# Designing a nanobody against ribosome-binding factor A

The target, ribosome-binding factor A from Aquificaceae: MSRKRERLSEQIREIIAGFVVENAPPDVGVVSITRVDLTKDGSMARVYFTVLPEENAKRVKEFLEENKKALISRIRKLRIKTIPHLEFEEDKELKIMEKLWGEDGKV

The starting nanobody: QVQLVESGGGLVQAGGSLRLSCAASGSNFSIYVIGWYRQAPGKQRELVAAIQNERNKYYADSVKGRFTLSRDNAKNTVYLQMNSLKPEDTAVYYCNVNLNRLYWGQGTQVTVSS

Here is the predicted structure of the unmutated complex.
């Protein structure tokens, strides 16, 4: 179960990343979809992203929300029983960890 | 698992040019975000530039106007064209996938002499 959920999470991440590459307009910036956290029952997927420049995070969230139906349509091609609701968030935890490591060098 | 190979580094006079390559193995290259970072002696590794596609690119202020990214999906390669090089551009240059700062290859050395 944990491996199946990990594989599905990675498949969803790749689908969303591919959509962003194909469809994001220039004003969105450079977006990396960093991870997807899928709930145990598969009903919710939290999609985390980073963006350059960092101030574009709100615009990225708007872009993803505007295209949620298209993203879900692509996810349906995985032929899974439960299609998750999508929530989009900036990956602030990764930014905090990277800031601590970058300031002090590697420990 | 994606494997990346940096190449194109070398010794160049100030004002000169170099083109770095980041070649990837495997499928799905078209969905990769490729970032270039650099690390000079005694300094922290810094982001230089990143490319998602031809419409969405990012350049650090220190290189904007001098460095240009492009990608050739048929060759699974991203190029960093570095023009008007300065001694402060001297560093080891690294590419990575999806801006993942936890994993680094060996990089390619760029040395700019005055």
């Amino acid at each position: 179960m944990s491996r199946k959920r990990e594989r599905l999470s990675e498949q969803i991440r790749e689908i969303i990343a591919g959509f962003v590459v194909e469809n994001a307009p220039p004003d969105v910036g450079v977006v990396s979809i960093t991870r997807v956290d899928l709930t145990k029952d598969g009903s919710m997927a939290r999609v985390y992203f980073t963006v350059l420049p960092e101030e574009n995070a709100k615009r990225v969230k708007e872009f993803l929300e505007e295209n949620k139906k298209a993203l879900i349509s692509r996810i349906r091609k995985l032929r899974i029983k439960t299609i998750p609701h999508l929530e989009f968030e900036e990956d602030k935890e990764l930014k905090i960890m990277e800031k601590l490591w970058g300031e002090d060098g590697k420990v | 698992q994606v494997q990346l190979v940096e190449s194109g580094g070398g010794l160049v006079q100030a004002g000169g040019s170099l083109r770095l390559s980041c070649a990837a193995s495997g499928s799905n290259f078209s969905i990769y975000v490729i970032g270039w970072y650099r690390q000079a002696p005694g300094k922290q590794r810094e982001l230089v530039a990143a490319i998602q596609n031809e419409r969405n690119k990012y350049y650090a202020d220190s290189v904007k106007g001098r460095f240009t990214l492009s990608r050739d999906n048929a060759k699974n390669t991203v190029y960093l064209q570095m023009n008007s090089l300065k001694p402060e551009d001297t560093a080891v240059y690294y590419c990575n996938v999806n801006l993942n700062r936890l994993y680094w290859g060996q990089g390619t050395q760029v040395t700019v002499s005055s």

The site ran from a target helix bearing Glu14 and Val21, through a loop around Gly29, onto strands carrying Ser32 and Leu52, with helical Glu98 alongside. Residues are numbered sequentially along each chain, not by an antibody scheme. Every structure and binding outcome here came from prediction, and none from measurement. In each round, a mutation was made in the incumbent, the best design so far, and compared with it.

## CDR2 between the target's helix and strand

Round 1 introduced Gln52Leu in CDR2, and the variant was predicted to bind the target more tightly than the starting design. Glutamine had rested against target Val21 and hydrogen-bonded to the backbone of Val31. Leucine gave up that bond but lay against Val20, Val21 and Val30, while binder Asn56 gained a bond to the target's Ala24 backbone. A cluster of valines plausibly suited a nonpolar neighbour better than an amide. This variant became the incumbent.

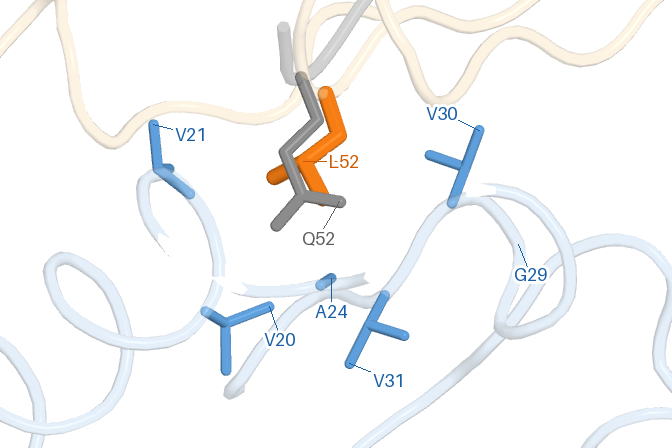
Gln52Leu beside target Val20, Val21, Val30 and Val31, with the old side chain gray, the new one orange and target residues blue. Here and below, any dashes link polar atoms that lie close in one sampled model; only those that persist from model to model count as bonds in the text.

In round 2, Leu52Ala seemed to do little to predicted binding. Alanine only grazed target Val21 and Val30, and smaller contacts came and went elsewhere. Since most of leucine's packing could go at no clear cost, the earlier gain may have owed more to removing the polar glutamine than to filling space. Leucine stayed.

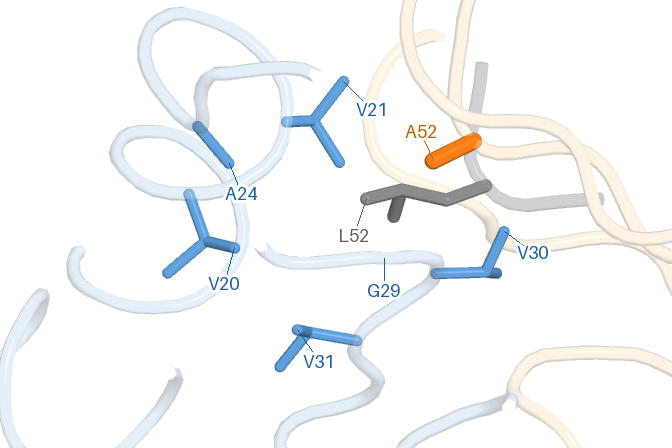
Leu52Ala with target Val20, Val21 and Val30.

Round 3 placed Asn56Lys in CDR2, which decreased the binder's computed affinity. Asparagine had bonded to the target backbone at Ala24 and Gly29 and nestled against Pro26 and Gly29. Lysine bonded only to the Pro26 backbone, and the nanobody shifted, gaining CDR3 contacts but losing the bond from binder Asn53 to target Val21. The short amide probably fitted this loop better than a long, flexible cation, and it was retained.

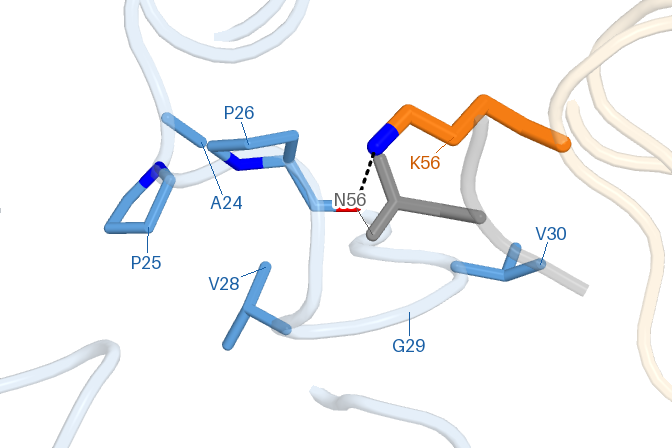
Asn56Lys at the target loop containing Ala24, Pro26 and Gly29.

## The strand face around target Ser32 and Leu52

Round 4 tested Asn98Arg in CDR3, and the modelled complex was tighter than the incumbent's. Asparagine had offered just a hydrogen bond from its backbone to target Ser32. Arginine kept this, laid its long side chain against Ser32, Thr50 and Leu94, and formed a salt bridge with target Glu98. The pose shifted as well: binder Asn100 paired backbone to backbone with target Thr34, while binder Leu99 left target Leu52. Reach and complementary charge were likely contributors, though the rearrangement may also have mattered. Arg98 was carried forward with Leu52.

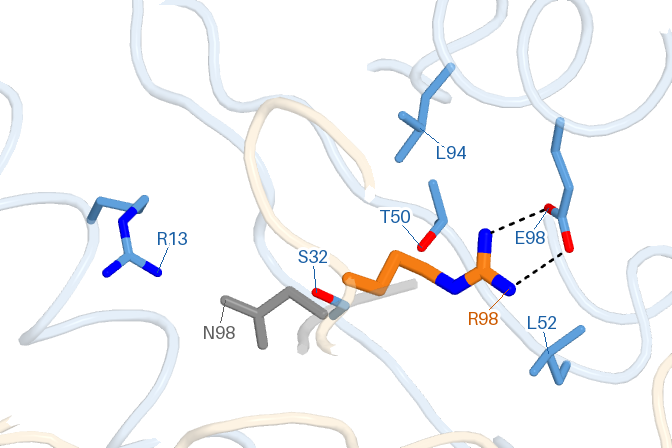
Asn98Arg among target Ser32, Thr50, Leu94 and Glu98.

In round 5, Val33Thr in CDR1 appeared to make no real difference to predicted binding. Valine had sat against target Val30 and Ser32. The similarly shaped threonine kept the Val30 contact and hydrogen-bonded to Ser32 and the Val31 backbone. An interface hydroxyl must give up its bonds to water, so the new ones may merely have repaid that cost. Valine remained.

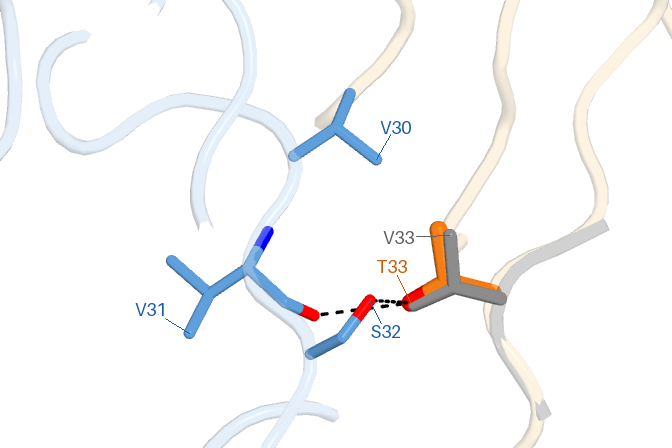
Val33Thr beside target Val30, Val31 and Ser32.

Round 6 brought Tyr58Asp in CDR2, which left the expected affinity about the same. The tyrosine ring had covered target Leu52 and Pro53, whereas aspartate reached only Leu52. Tolerance of a small, charged replacement suggested that the ring contributed little. The incumbent kept its tyrosine.

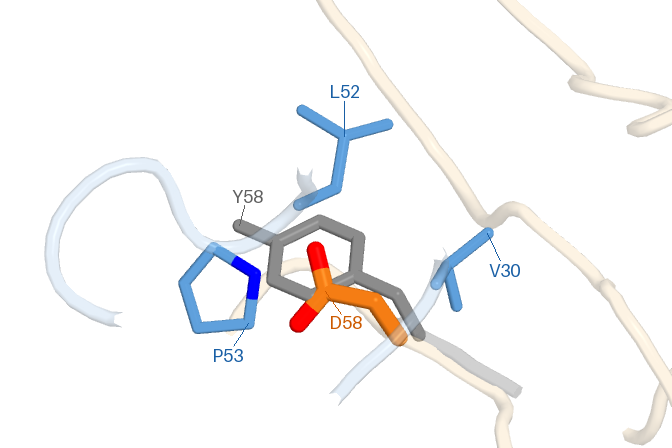
Tyr58Asp next to target Leu52 and Pro53.

## The target's loop and the helix before it

Round 7 tried Asn56Ser, and this variant was predicted to bind less tightly than the incumbent. In the current pose, asparagine bonded to the backbone of target Pro25 and Gly29 and pressed against Gly29 and Val30. Serine only brushed the loop, and binder Arg98 lost its packing against target Ser32. Serine was apparently too short to reproduce the amide's bonds, so polarity alone did not suffice. Asn56 stayed.

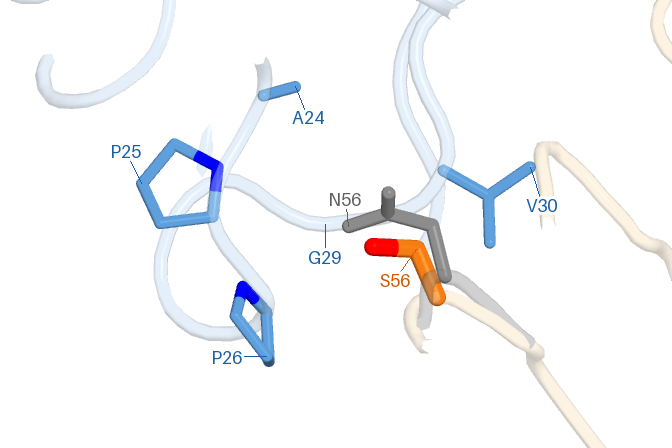
Asn56Ser near target Pro25, Gly29 and Val30.

In round 8, Ser30Ala in CDR1 seemed neither to help nor to hurt in the prediction. Both residues made only glancing contact with target Val21, so the hydroxyl had no evident job at the interface. Binder Asn56 regained its bond to the target's Ala24 backbone without detectable benefit, and serine was kept.

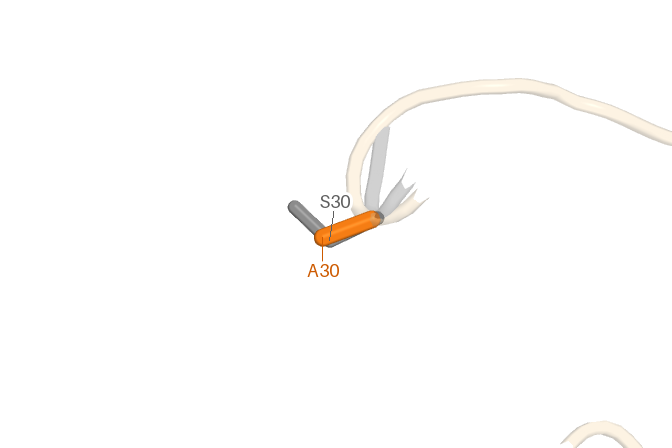
Ser30Ala, with no target residue close enough to be drawn.

Round 9 made Ile31Leu in CDR1, which increased the nanobody's predicted affinity. Isoleucine had lain against Glu14, Ala17 and Val21 on the target helix. Leucine retained Glu14 and Ala17 but not Val21, and binder Arg98 lost its packing against target Ser32. These contacts did not explain the gain. Leucine branches farther from the backbone and may simply have sat more comfortably. Leu31 joined Leu52 and Arg98 in the incumbent.

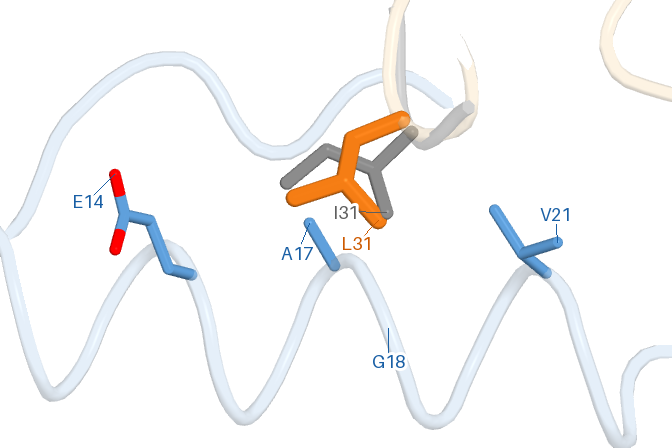
Ile31Leu against target Glu14, Ala17 and Val21.

Round 10 tested Arg55Ile in CDR2, and the modelled complex was about as tight as the incumbent's. Arginine had hydrogen-bonded to the target backbone at Val21, Glu22 and Ala24, where the helix gave way to the loop. Isoleucine instead leaned on Pro26, and binder Arg98 gained a bond to target Thr50. Either the new contacts compensated or the arginine's bonds had been worth little. Arg55 remained.

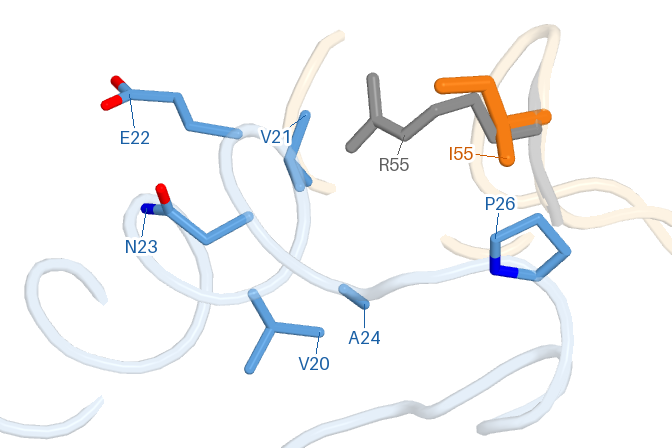
Arg55Ile near target Val21, Glu22, Ala24 and Pro26.

Round 11 repeated Ser30Ala, now alongside Leu31, and it again seemed to do nothing to computed binding. Alanine, like serine, scarcely reached target Val21. Framework Trp104 of the binder lost contact with target Trp101, at no apparent cost. The incumbent was unchanged.

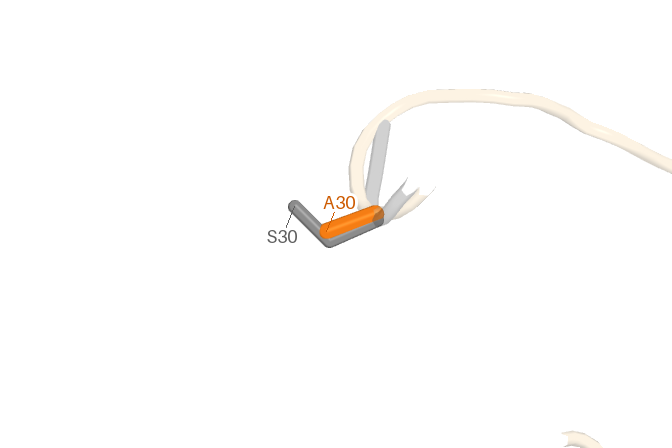
Ser30Ala, with no target residue lying near enough to appear.

In round 12, Arg55Val did not appreciably alter the predicted affinity. Valine lost arginine's bonds to the backbone of target Val21, Glu22 and Ala24, and merely skimmed Ala24 and Pro26. With no substantial contact replacing them, those bonds now looked dispensable, perhaps because water could satisfy the same backbone groups. Arginine stayed, as valine offered no advantage.

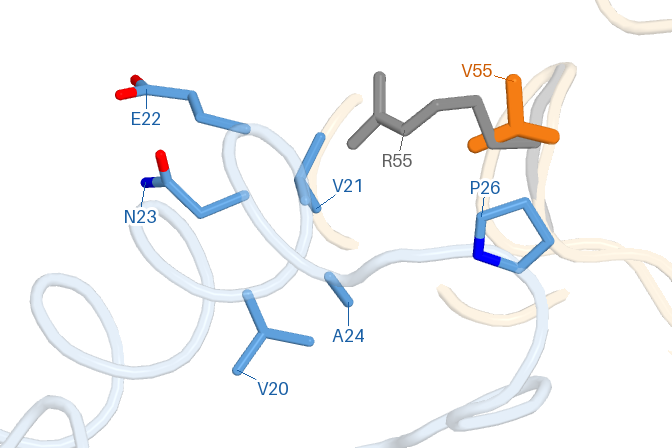
Arg55Val near target Val21, Glu22, Ala24 and Pro26.

## Target Val21 and the wider CDR1 and CDR2 surface

Round 13 introduced Asn53Leu in CDR2, and the variant was predicted to bind far less tightly than the incumbent. Asparagine had hydrogen-bonded to the backbone of target Val21. Leucine could touch that valine, but its side chain could not make the bond. The nanobody shifted: binder Leu47 and Ala50 gained contacts around target Val30, Leu52 and Pro53, while binder Asn28 and Leu31 lost their hold on the helix at Glu14 and Ala17. The amide had probably helped to fix the whole pose, and it was retained.

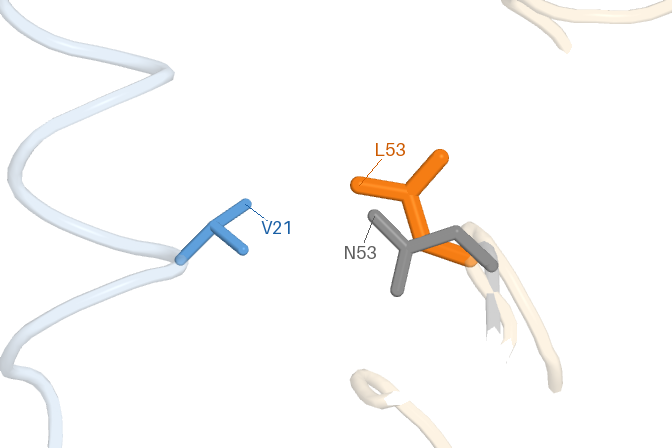
Asn53Leu beside target Val21, with the old binder laid onto the new pose.

In round 14, Leu52Phe seemed to hurt predicted binding severely. The binder's leucine by now rested only on target Val21, and phenylalanine touched both Val20 and Val21, so lost contacts could not account for the drop. Given that alanine had been tolerated earlier, the likeliest reading was that a large, rigid ring fitted poorly among the valines. Leucine stayed.

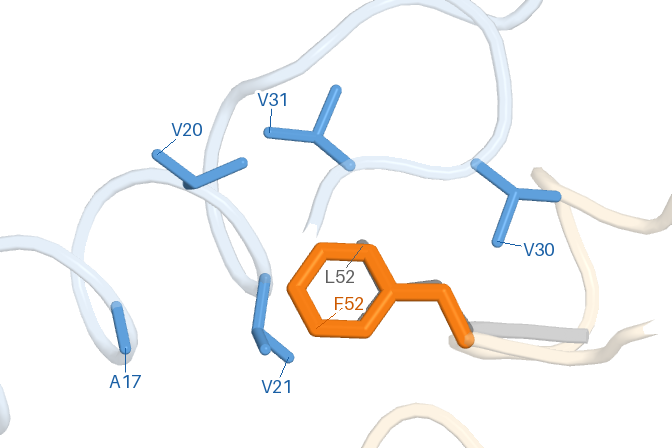
Leu52Phe beside target Val20, Val21 and Val30.

Round 15 made Tyr58Phe, which left the computed affinity essentially unchanged. Phenylalanine covered target Leu52 and Pro53 just as tyrosine had. Together with the aspartate result, this suggested that neither the hydroxyl nor the ring was essential. Tyrosine was kept.

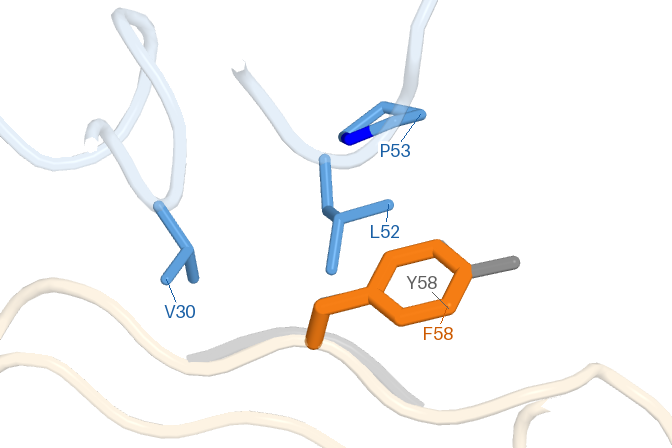
Tyr58Phe next to target Leu52 and Pro53.

Round 16 tried Leu31Lys, and the modelled complex was weaker than the incumbent's. Leucine's contacts with target Glu14 and Ala17 gave way to one with Gly18, although binder Leu52 regained target Val30. Lysine formed no salt bridge with Glu14, a reminder that a nearby opposite charge does not guarantee pairing. This patch of helix apparently preferred a suitably shaped nonpolar side chain, and Leu31 remained.

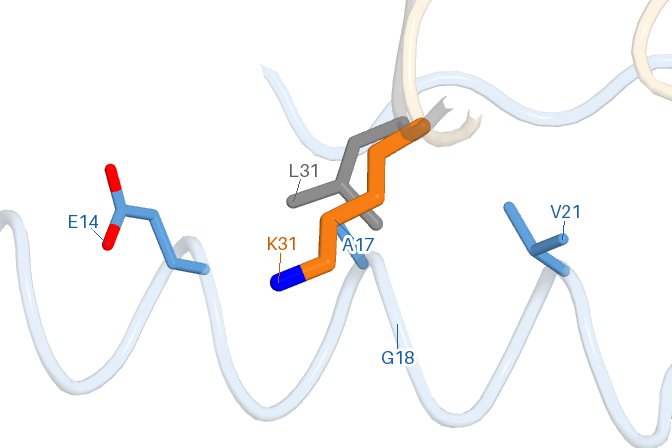
Leu31Lys against target Glu14, Ala17 and Gly18.

Round 17 returned to Asn56Lys in the current incumbent, where it seemed to hurt predicted binding badly. Asparagine's bonds to the backbone of target Pro25 and Gly29 disappeared, as did its packing against Gly29 and Val30. Lysine instead bonded to the backbone at Val21 and Ala24, and neighbouring binder Arg55 lost its own bonds in that region. Because Arg55 had been replaceable, losing asparagine's fit around Gly29 was the likelier cause, consistent with both earlier substitutions here. The mutation was discarded.

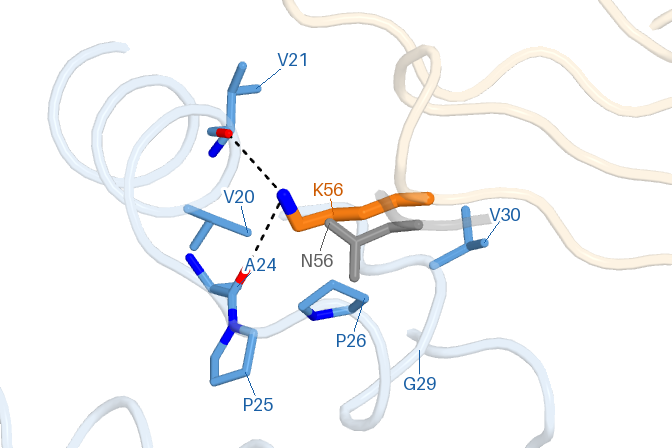
Asn56Lys near target Val21, Ala24, Pro25 and Gly29.

## What this target wants from a binder

The best design overall carried Ile31Leu, Gln52Leu and Asn98Arg. It was predicted to bind far better than the starting nanobody, with a confidently modelled interface.

Its sequence: QVQLVESGGGLVQAGGSLRLSCAASGSNFSLYVIGWYRQAPGKQRELVAAILNERNKYYADSVKGRFTLSRDNAKNTVYLQMNSLKPEDTAVYYCNVRLNRLYWGQGTQVTVSS

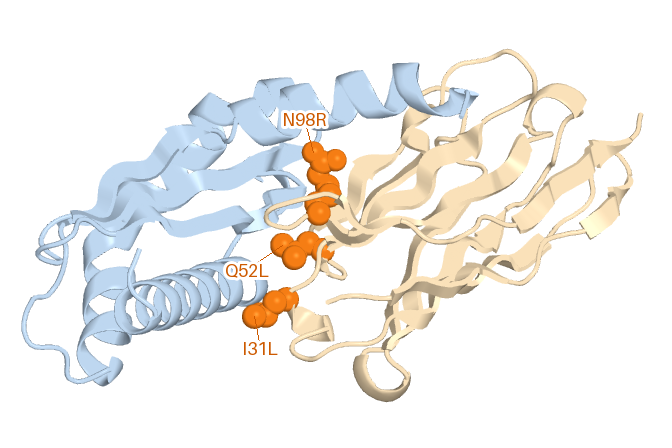
The whole final complex, with the target pale blue, the binder pale orange and the side chains that differ from the start as orange spheres.

The predictions favored asparagines at binder positions 53 and 56, bonding to the target backbone at Val21 and around Gly29. They favored a modest nonpolar side chain, leucine or alanine, at binder position 52 beside the target's valines, and leucine at position 31 against target Glu14 and Ala17. At binder position 98 they favored arginine, long enough to pair with target Glu98 while its backbone held Ser32.

Binder positions 30, 33, 55 and 58 tolerated the replacements tried, even where hydrogen bonds were gained or lost, so a visible contact was not necessarily an important one. The changes to avoid in the binder, according to the predictions, were an aromatic ring at 52, leucine in place of the amide at 53, lysine or serine at 56, and lysine at 31.